Fitting a nanobody to ribosomal protein L29

A helical surface that mixes leucines with glutamates, lysines and histidines poses a chemical problem: a binder must cover the greasy patches without stranding polar groups that would otherwise face water. The target here is 50S ribosomal protein L29 from Bacillota, and the binder is a 114-residue nanobody. Every structure and outcome described below is a computational prediction, not a measurement.

Target sequence: MPDFTSEELSEAHRALLSTLHKCEKIDATKLGKSQQTLLERRIAALKVALTLIEKEQGQKEPGE

Starting nanobody: QVQLVETGGGLVQPGGSLRLSCTASGFNFGTGYVTWYRQAPGKQRELVAVIFTRDGWTNYTDSVRGRFTISRDNTKNMVYLQMNSLKPEDTAVYYCNVELSNSWGQGTQVTVSS

Here is the predicted structure of the unmutated complex.
């Protein structure tokens, strides 16, 4: 697997987590059906990505 | 500042069960996500289970899938890890964490020994 630095993973986590929280604040009832589907897929993708980053990054000592 | 407290660990025989609890001050479990980790002596800490608390989506590492269940009770601001069919390789200190923060509790020891 390609190696990423701890800093790269931390920055990716910060950005994706911020994006997830913004997506969760969107009022889906004001969206058309196709827009709702795209939002749902984006949220699902963000959850997967955050979980994968946590699997990689969470194996390290706190404070690294 | 978030502070995390893990409880519920203990000594059990193989095949036994334990329920771990995670509580936090300074964080509302109604949104975001919570992860259980474990760390055995001399090994790296590994992800065990994650729950995204708003909609209850969960995922697990393969070695515990089907045996462990992560859940939440947003009214009590608690997250749980139900561990069934425990094996000696599950022996570790278990930690919860919120969104991979730098705030870690002391953890709770789980020991599975015949």

Numbering runs sequentially along each chain, not by an antibody scheme, and mutations always refer to the binder. In the starting model, the binder's CDR1 loop sets Y33 against target H13, L17 and E54. In CDR2, F52 rests on target L20, K47 and L50, R54 meets target E24, and D55 forms a salt bridge with target K47. CDR3 contributes E99 and L100. Each variant is built from, and compared with, the best design so far.

1. What does G32N+F52K+R54S, spanning CDR1 and CDR2, do to the starting design? Prediction: binding is greatly reduced, and the start is retained. No reliable complex emerges. Trading the F52 ring for a charged lysine beside target L20, K47 and L50 is a plausible cause, though R54's hydrogen bond to the target E24 backbone is also at stake.

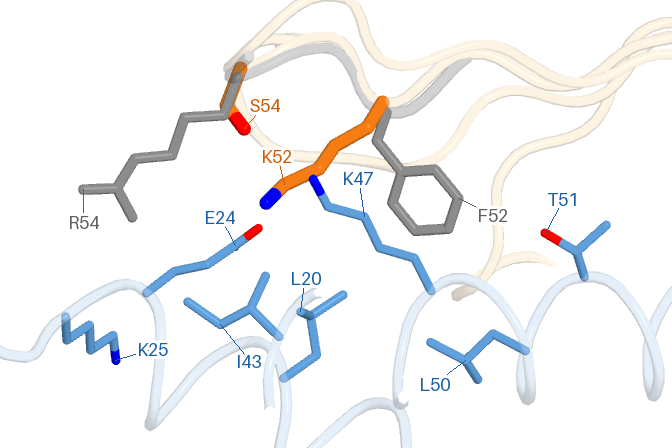
F52K+R54S overlaid on the earlier pose near target L20, E24, K47 and L50, with old side chains gray, new ones orange and target residues blue. Throughout, dashed lines are the polar contacts of just the one model drawn; the text follows the consensus of the predictions, so the two can differ.

2. How does R54F+N102R, in CDR2 and CDR3, fare? Prediction: binding is improved, and both mutations are carried forward. F54 gives up the arginine's hydrogen bond but lies against target L20, E24 and I43, probably covering more nonpolar surface. Position 102 has no lasting contact before or after, so the contacts cannot tell us its share.

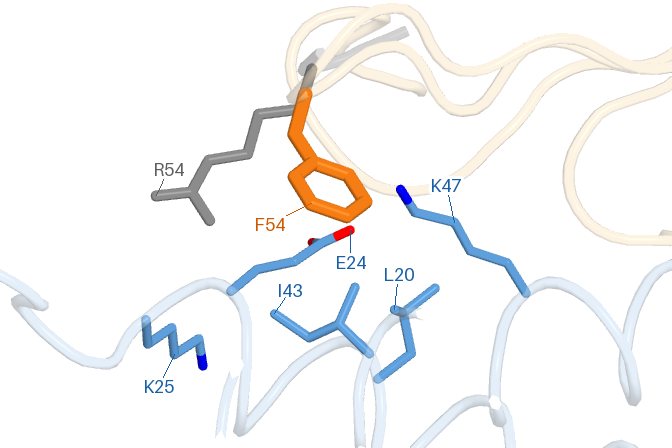
R54F beside target L20, E24 and I43.

3. What follows from F54R+E99N? Prediction: this is a poorer binder, and it is set aside. R54 touches only target E24, leaving L20 and I43. In CDR3, N99 still rests on target L17 but lacks the glutamate's hydrogen bond to target H21. Either loss could matter.

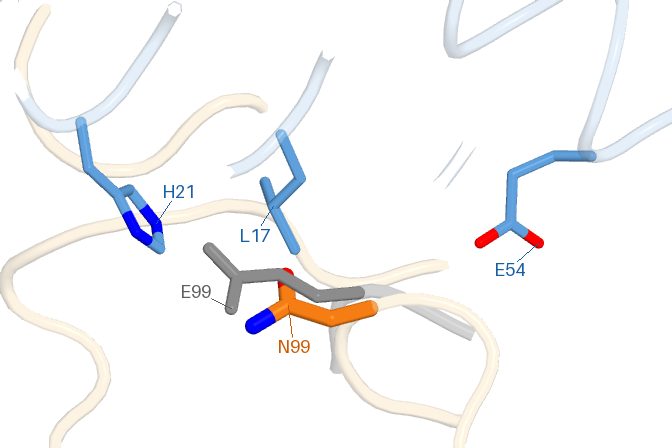
E99N near target L17, H21 and E54.

4. And Y33F+V50N+F54R, across CDR1 and CDR2? Prediction: binding is greatly improved, making this the best design so far. The pose shifts. Lacking the tyrosine hydroxyl, F33 drops its hydrogen bonds to target H13 and E54, and packs against target L17, K47, L50 and E54. Where V50 only grazed target T51, N50 hydrogen-bonds to both T51 and E54. R54 now forms a salt bridge with target E24, and the binder's T31 backbone bonds to target H21. The asparagine may take over polar work from the hydroxyl, but the three mutations share the credit.

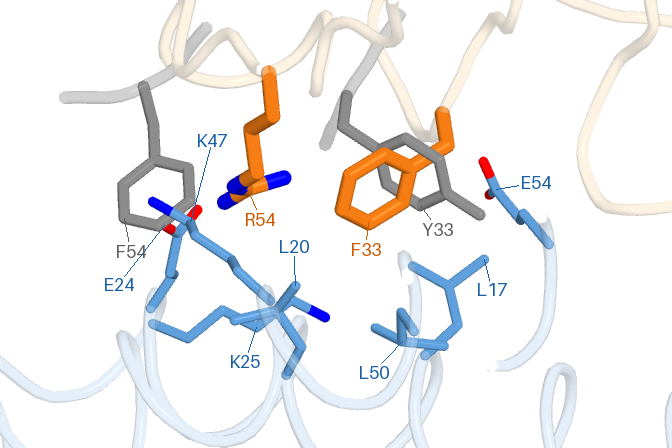
Y33F+F54R among target L17, L20, E24, K47, L50 and E54.

5. Where does R54S+D55E+L100M lead? Prediction: binding is essentially unchanged, so variant 4 stays. S54 replaces the salt bridge to target E24 with a hydrogen bond, and E55 keeps the pairing with target K47. M100 loses the leucine's contacts with target H13, E54 and Q57, while the binder's E99 finds target S10 and R14. Either these changes offset one another or the lost contacts are worth little.

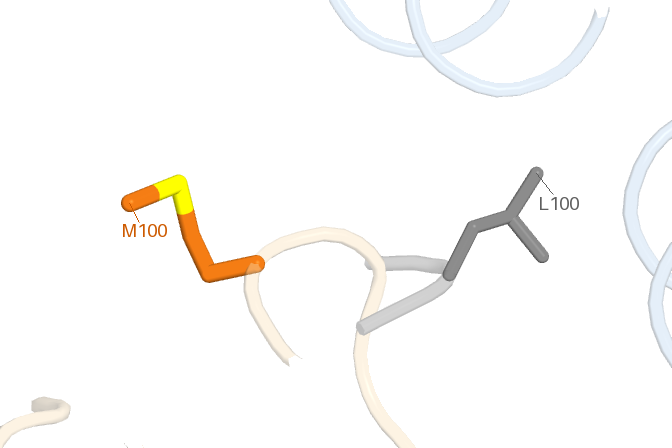
L100M, with the old binder overlaid on the new pose and no target residue near enough to draw.

6. What happens with F33I+F52A+L100D, one mutation in each loop? Prediction: binding is sharply diminished, and the variant is dropped. No dependable pose is found. The two rings had together covered target L17, L20, H21, K47 and L50, a span that isoleucine and alanine probably cannot fill. The aspartate's own effect cannot be separated.

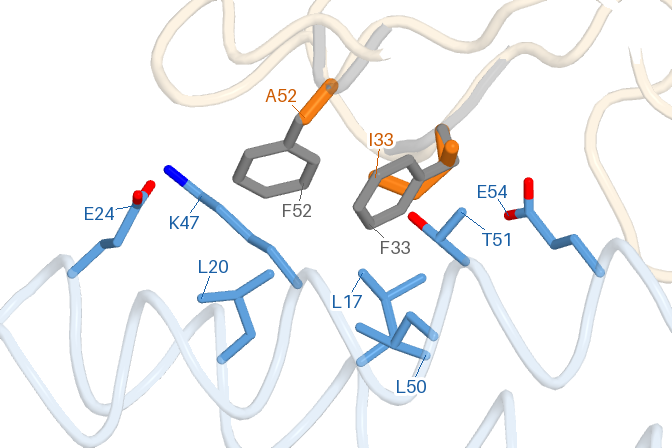
F33I+F52A overlaid on the earlier pose near target L17, L20, K47 and L50.

7. How about R54Q+L100Y? Prediction: a far poorer binder results, leaving variant 4 in place. Its placement on the target is uncertain. Glutamine cannot form a salt bridge with target E24, but neither could the serine tolerated in variant 5. Suspicion therefore leans toward the tyrosine, which may crowd the leucine's spot by target H13, E54 and Q57.

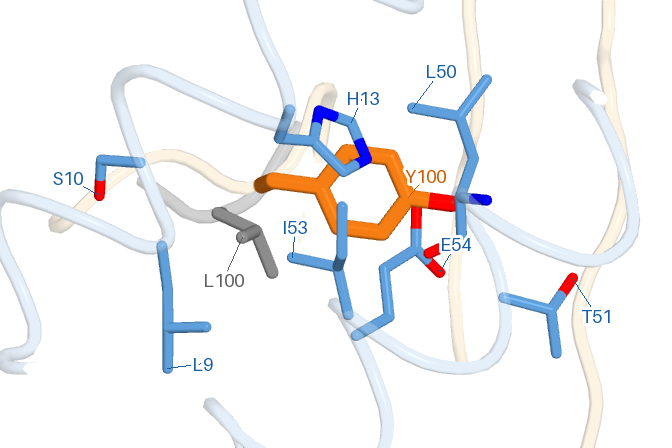
L100Y overlaid on the earlier pose near target H13, I53 and E54.

8. What comes of N50D+D55S+L100F? Prediction: binding falls steeply, and nothing is kept. The model yields no trustworthy pose. D50 would put a negative charge beside target E54, S55 forfeits the salt bridge to target K47, and position 100 again carries a bulky ring. Any of these could be responsible.

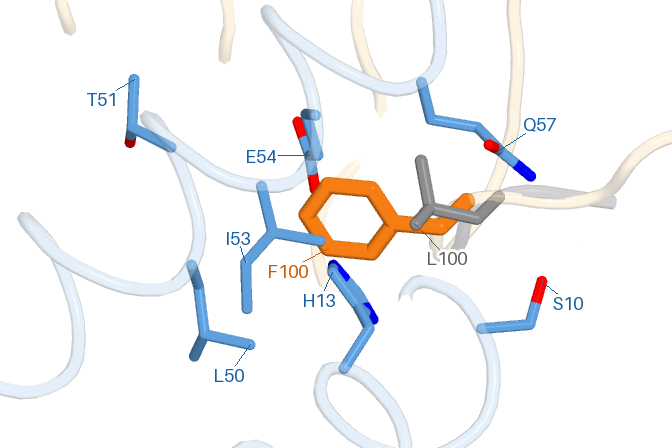
L100F overlaid on the earlier pose near target H13, E54 and Q57.

9. Does F33H+L100G change the picture? Prediction: binding is greatly reduced, so variant 4 still leads. H33 hydrogen-bonds to target E54 and stays on L17, but leaves K47 and L50. G100 hardly reaches the leucine's partners, and the binder's T31 and F52 both lose target H21. A new hydrogen bond seems a poor trade for this much packing, although glycine may also loosen CDR3.

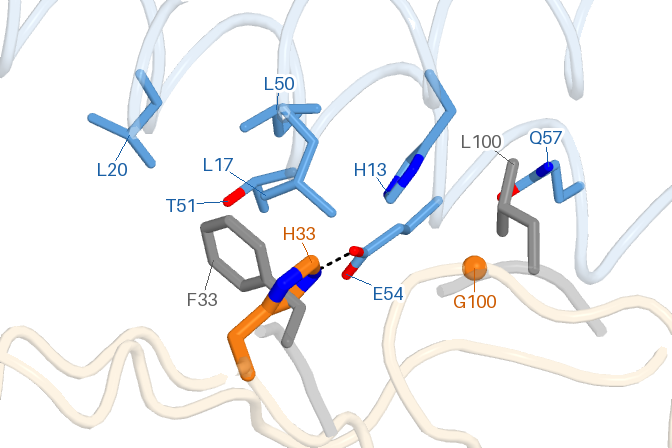
F33H+L100G near target H13, L17, L50, E54 and Q57.

10. What is the effect of N50V+E99N? Prediction: the pair strongly diminishes binding and is discarded. Valine has no polar group to continue N50's hydrogen bonds with target T51 and E54, and merely brushes them. N99 keeps target L17 but loses H13. The missing hydrogen bonds look like the larger cost, though the two mutations are not separated.

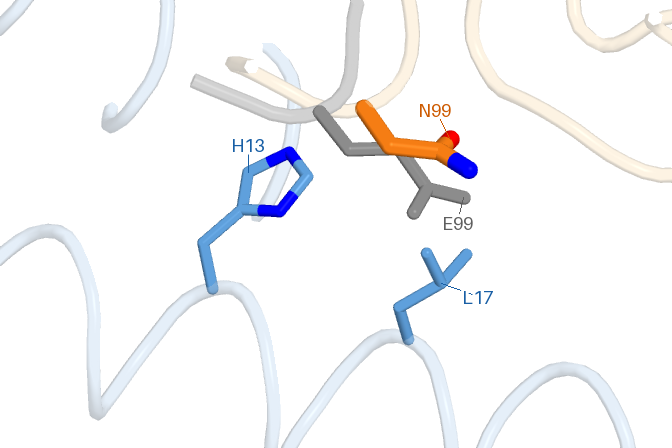
E99N beside target H13 and L17.

11. How does T31E+E99S+L100D, in CDR1 and CDR3, compare? Prediction: it boosts binding and becomes the best design so far. E31 keeps the hydrogen bond to target H21, which uses the binder's backbone. S99 only skims target H13 and L17, and D100 leaves the leucine's site to sit at the edge of target R14. Elsewhere, the binder's Q44, D55 and W104 gain contacts with target Q59, E24 and G58, respectively. Smaller CDR3 side chains may let the nanobody settle, and R14 may attract the aspartate, but the contacts do not clearly explain the gain.

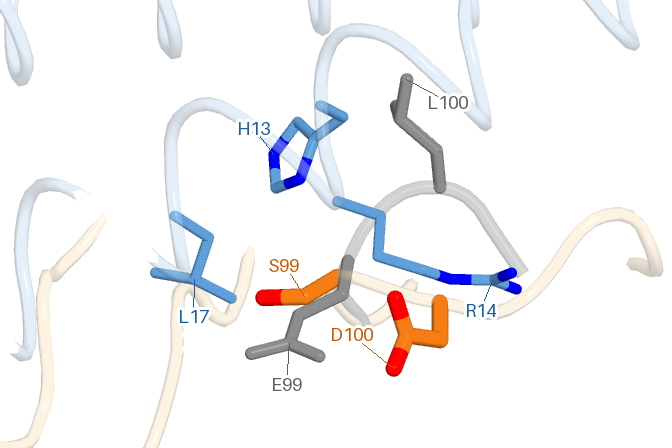
E99S+L100D near target H13, R14 and L17, with the old binder overlaid on the new pose.

12. What does F33H+F52M+R54Y bring? Prediction: binding is much reduced, and variant 11 stands. H33 again bonds to target E54 while leaving L20, K47 and L50. M52 lies on target K47 and L50 instead of the ring's patch of L17, L20, H21 and E24. Y54 touches target H21, and the salt bridge to E24 is gone. With neither 33 nor 52 covering target L20, the nonpolar core appears weakened.

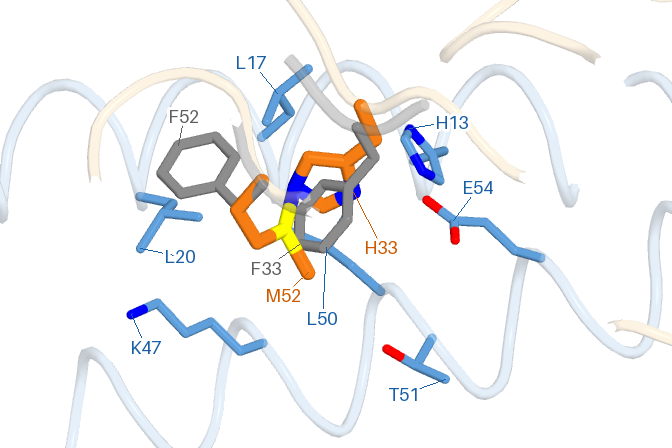
F33H+F52M among target L17, L20, K47, L50 and E54.

13. What about E31T+N50V+S99N? Prediction: this much poorer binder is not adopted. T31 preserves the backbone bond to target H21, and N99 is as marginal as the serine was. The clearest change is that V50 again loses the hydrogen bonds to target T51 and E54, while the binder's F52 slips off target L17. Read alongside variant 10, this points to position 50.

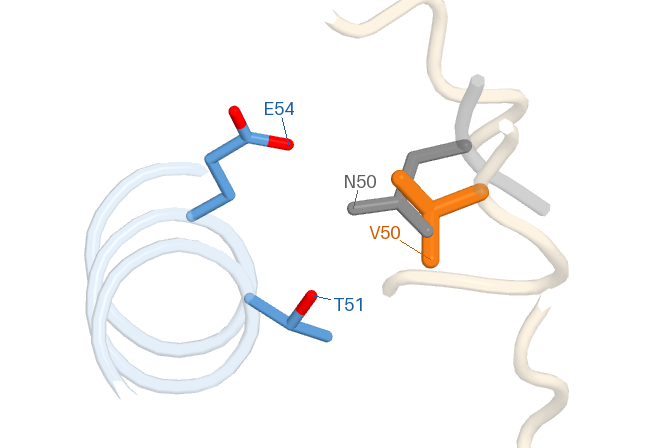
N50V facing target T51 and E54.

14. How does the design respond to F33N+F52D? Prediction: binding drops heavily, and both phenylalanines are retained. No convincing complex forms. Small polar side chains are ill suited to covering target L17, L20 and L50, and D52 may also be repelled by target E24.

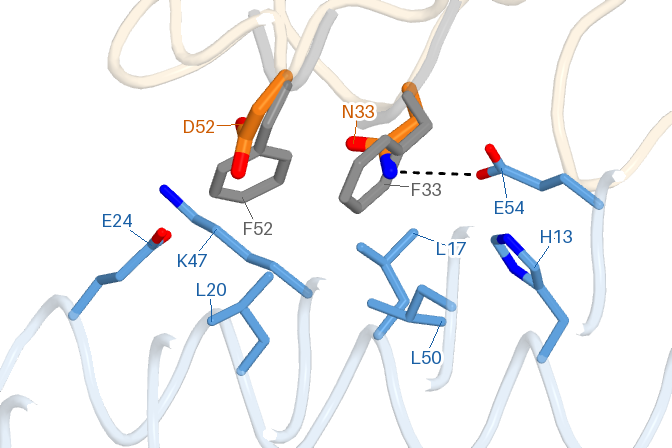
F33N+F52D overlaid near target L17, L20, E24 and L50.

15. Where does E31T+S99Q+D100L leave things? Prediction: binding is reduced, so variant 11 remains. T31 keeps its backbone bond, Q99 packs against target L17, and L100 returns to target H13, E54 and Q57. Yet the binder's F33 loses target L20, and F52 loses target L17. Extra CDR3 contact may come at the expense of the rings' fit, although the glutamate removed from position 31 could matter too.

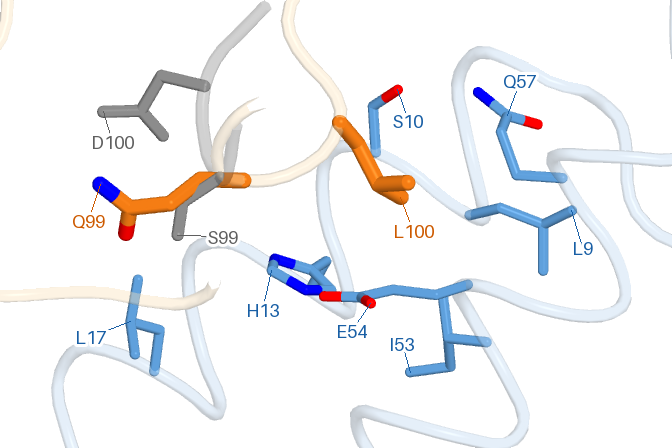
S99Q+D100L near target H13, L17, E54 and Q57, with the old binder overlaid on the new pose.

16. What results from N50A+F52T, both in CDR2? Prediction: binding is greatly diminished, and neither is carried forward. The alanine side chain cannot hydrogen-bond to target T51 or E54. T52 touches only target K47, abandoning L17, L20, H21 and E24. A polar anchor and a broad packing surface vanish together, and both probably count.

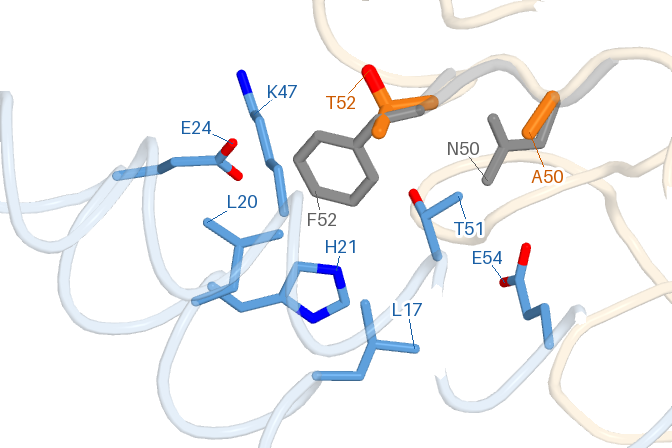
N50A+F52T near target L17, L20, K47, T51 and E54.

17. What does F52D+S99Y do? Prediction: it makes a far poorer binder and is not kept. The pose cannot be established with confidence. As in variant 14, aspartate replaces a ring on target L17 and L20, close to the acidic E24. Tyrosine at 99 may add crowding near target H13 and L17.

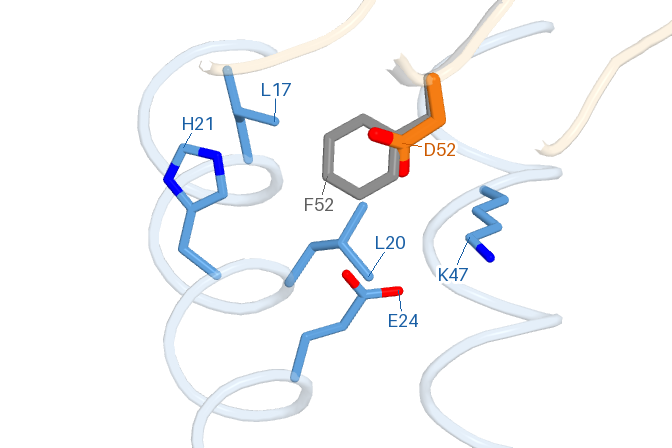
F52D overlaid on the earlier pose near target L17, L20, H21 and E24.

The best design overall is variant 11, which carries T31E+Y33F+V50N+E99S+L100D+N102R. It has a confidently modelled interface and is a far better predicted binder than the start.

Final nanobody: QVQLVETGGGLVQPGGSLRLSCTASGFNFGEGFVTWYRQAPGKQRELVANIFTRDGWTNYTDSVRGRFTISRDNTKNMVYLQMNSLKPEDTAVYYCNVSDSRSWGQGTQVTVSS

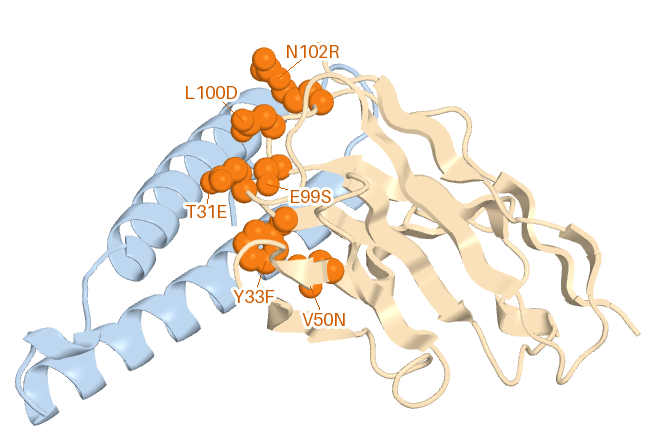
The whole final complex, with the target pale blue, the binder pale orange and side chains that differ from the start as orange spheres.

What does this target want from a binder? Since mutations always come in groups, each preference is an inference. The predictions favor phenylalanines at binder positions 33 and 52, covering target L17, L20 and L50 and their neighbors. They also favor asparagine at 50, hydrogen-bonding to target T51 and E54. Around this core, the binder's backbone at 31 holds target H21, an acid at 55 pairs with target K47, and R54 pairs with target E24, though position 54 appears more flexible. Unmutated T35 and framework residues Y37, Q44, R45, L47 and W104 meet the target from E54 to Q59.

In CDR3, the predictions favor small polar side chains at 99 and 100, even with little direct contact. They argue against bulky rings there, against smaller or polar replacements for the two phenylalanines, and against nonpolar or acidic residues at 50.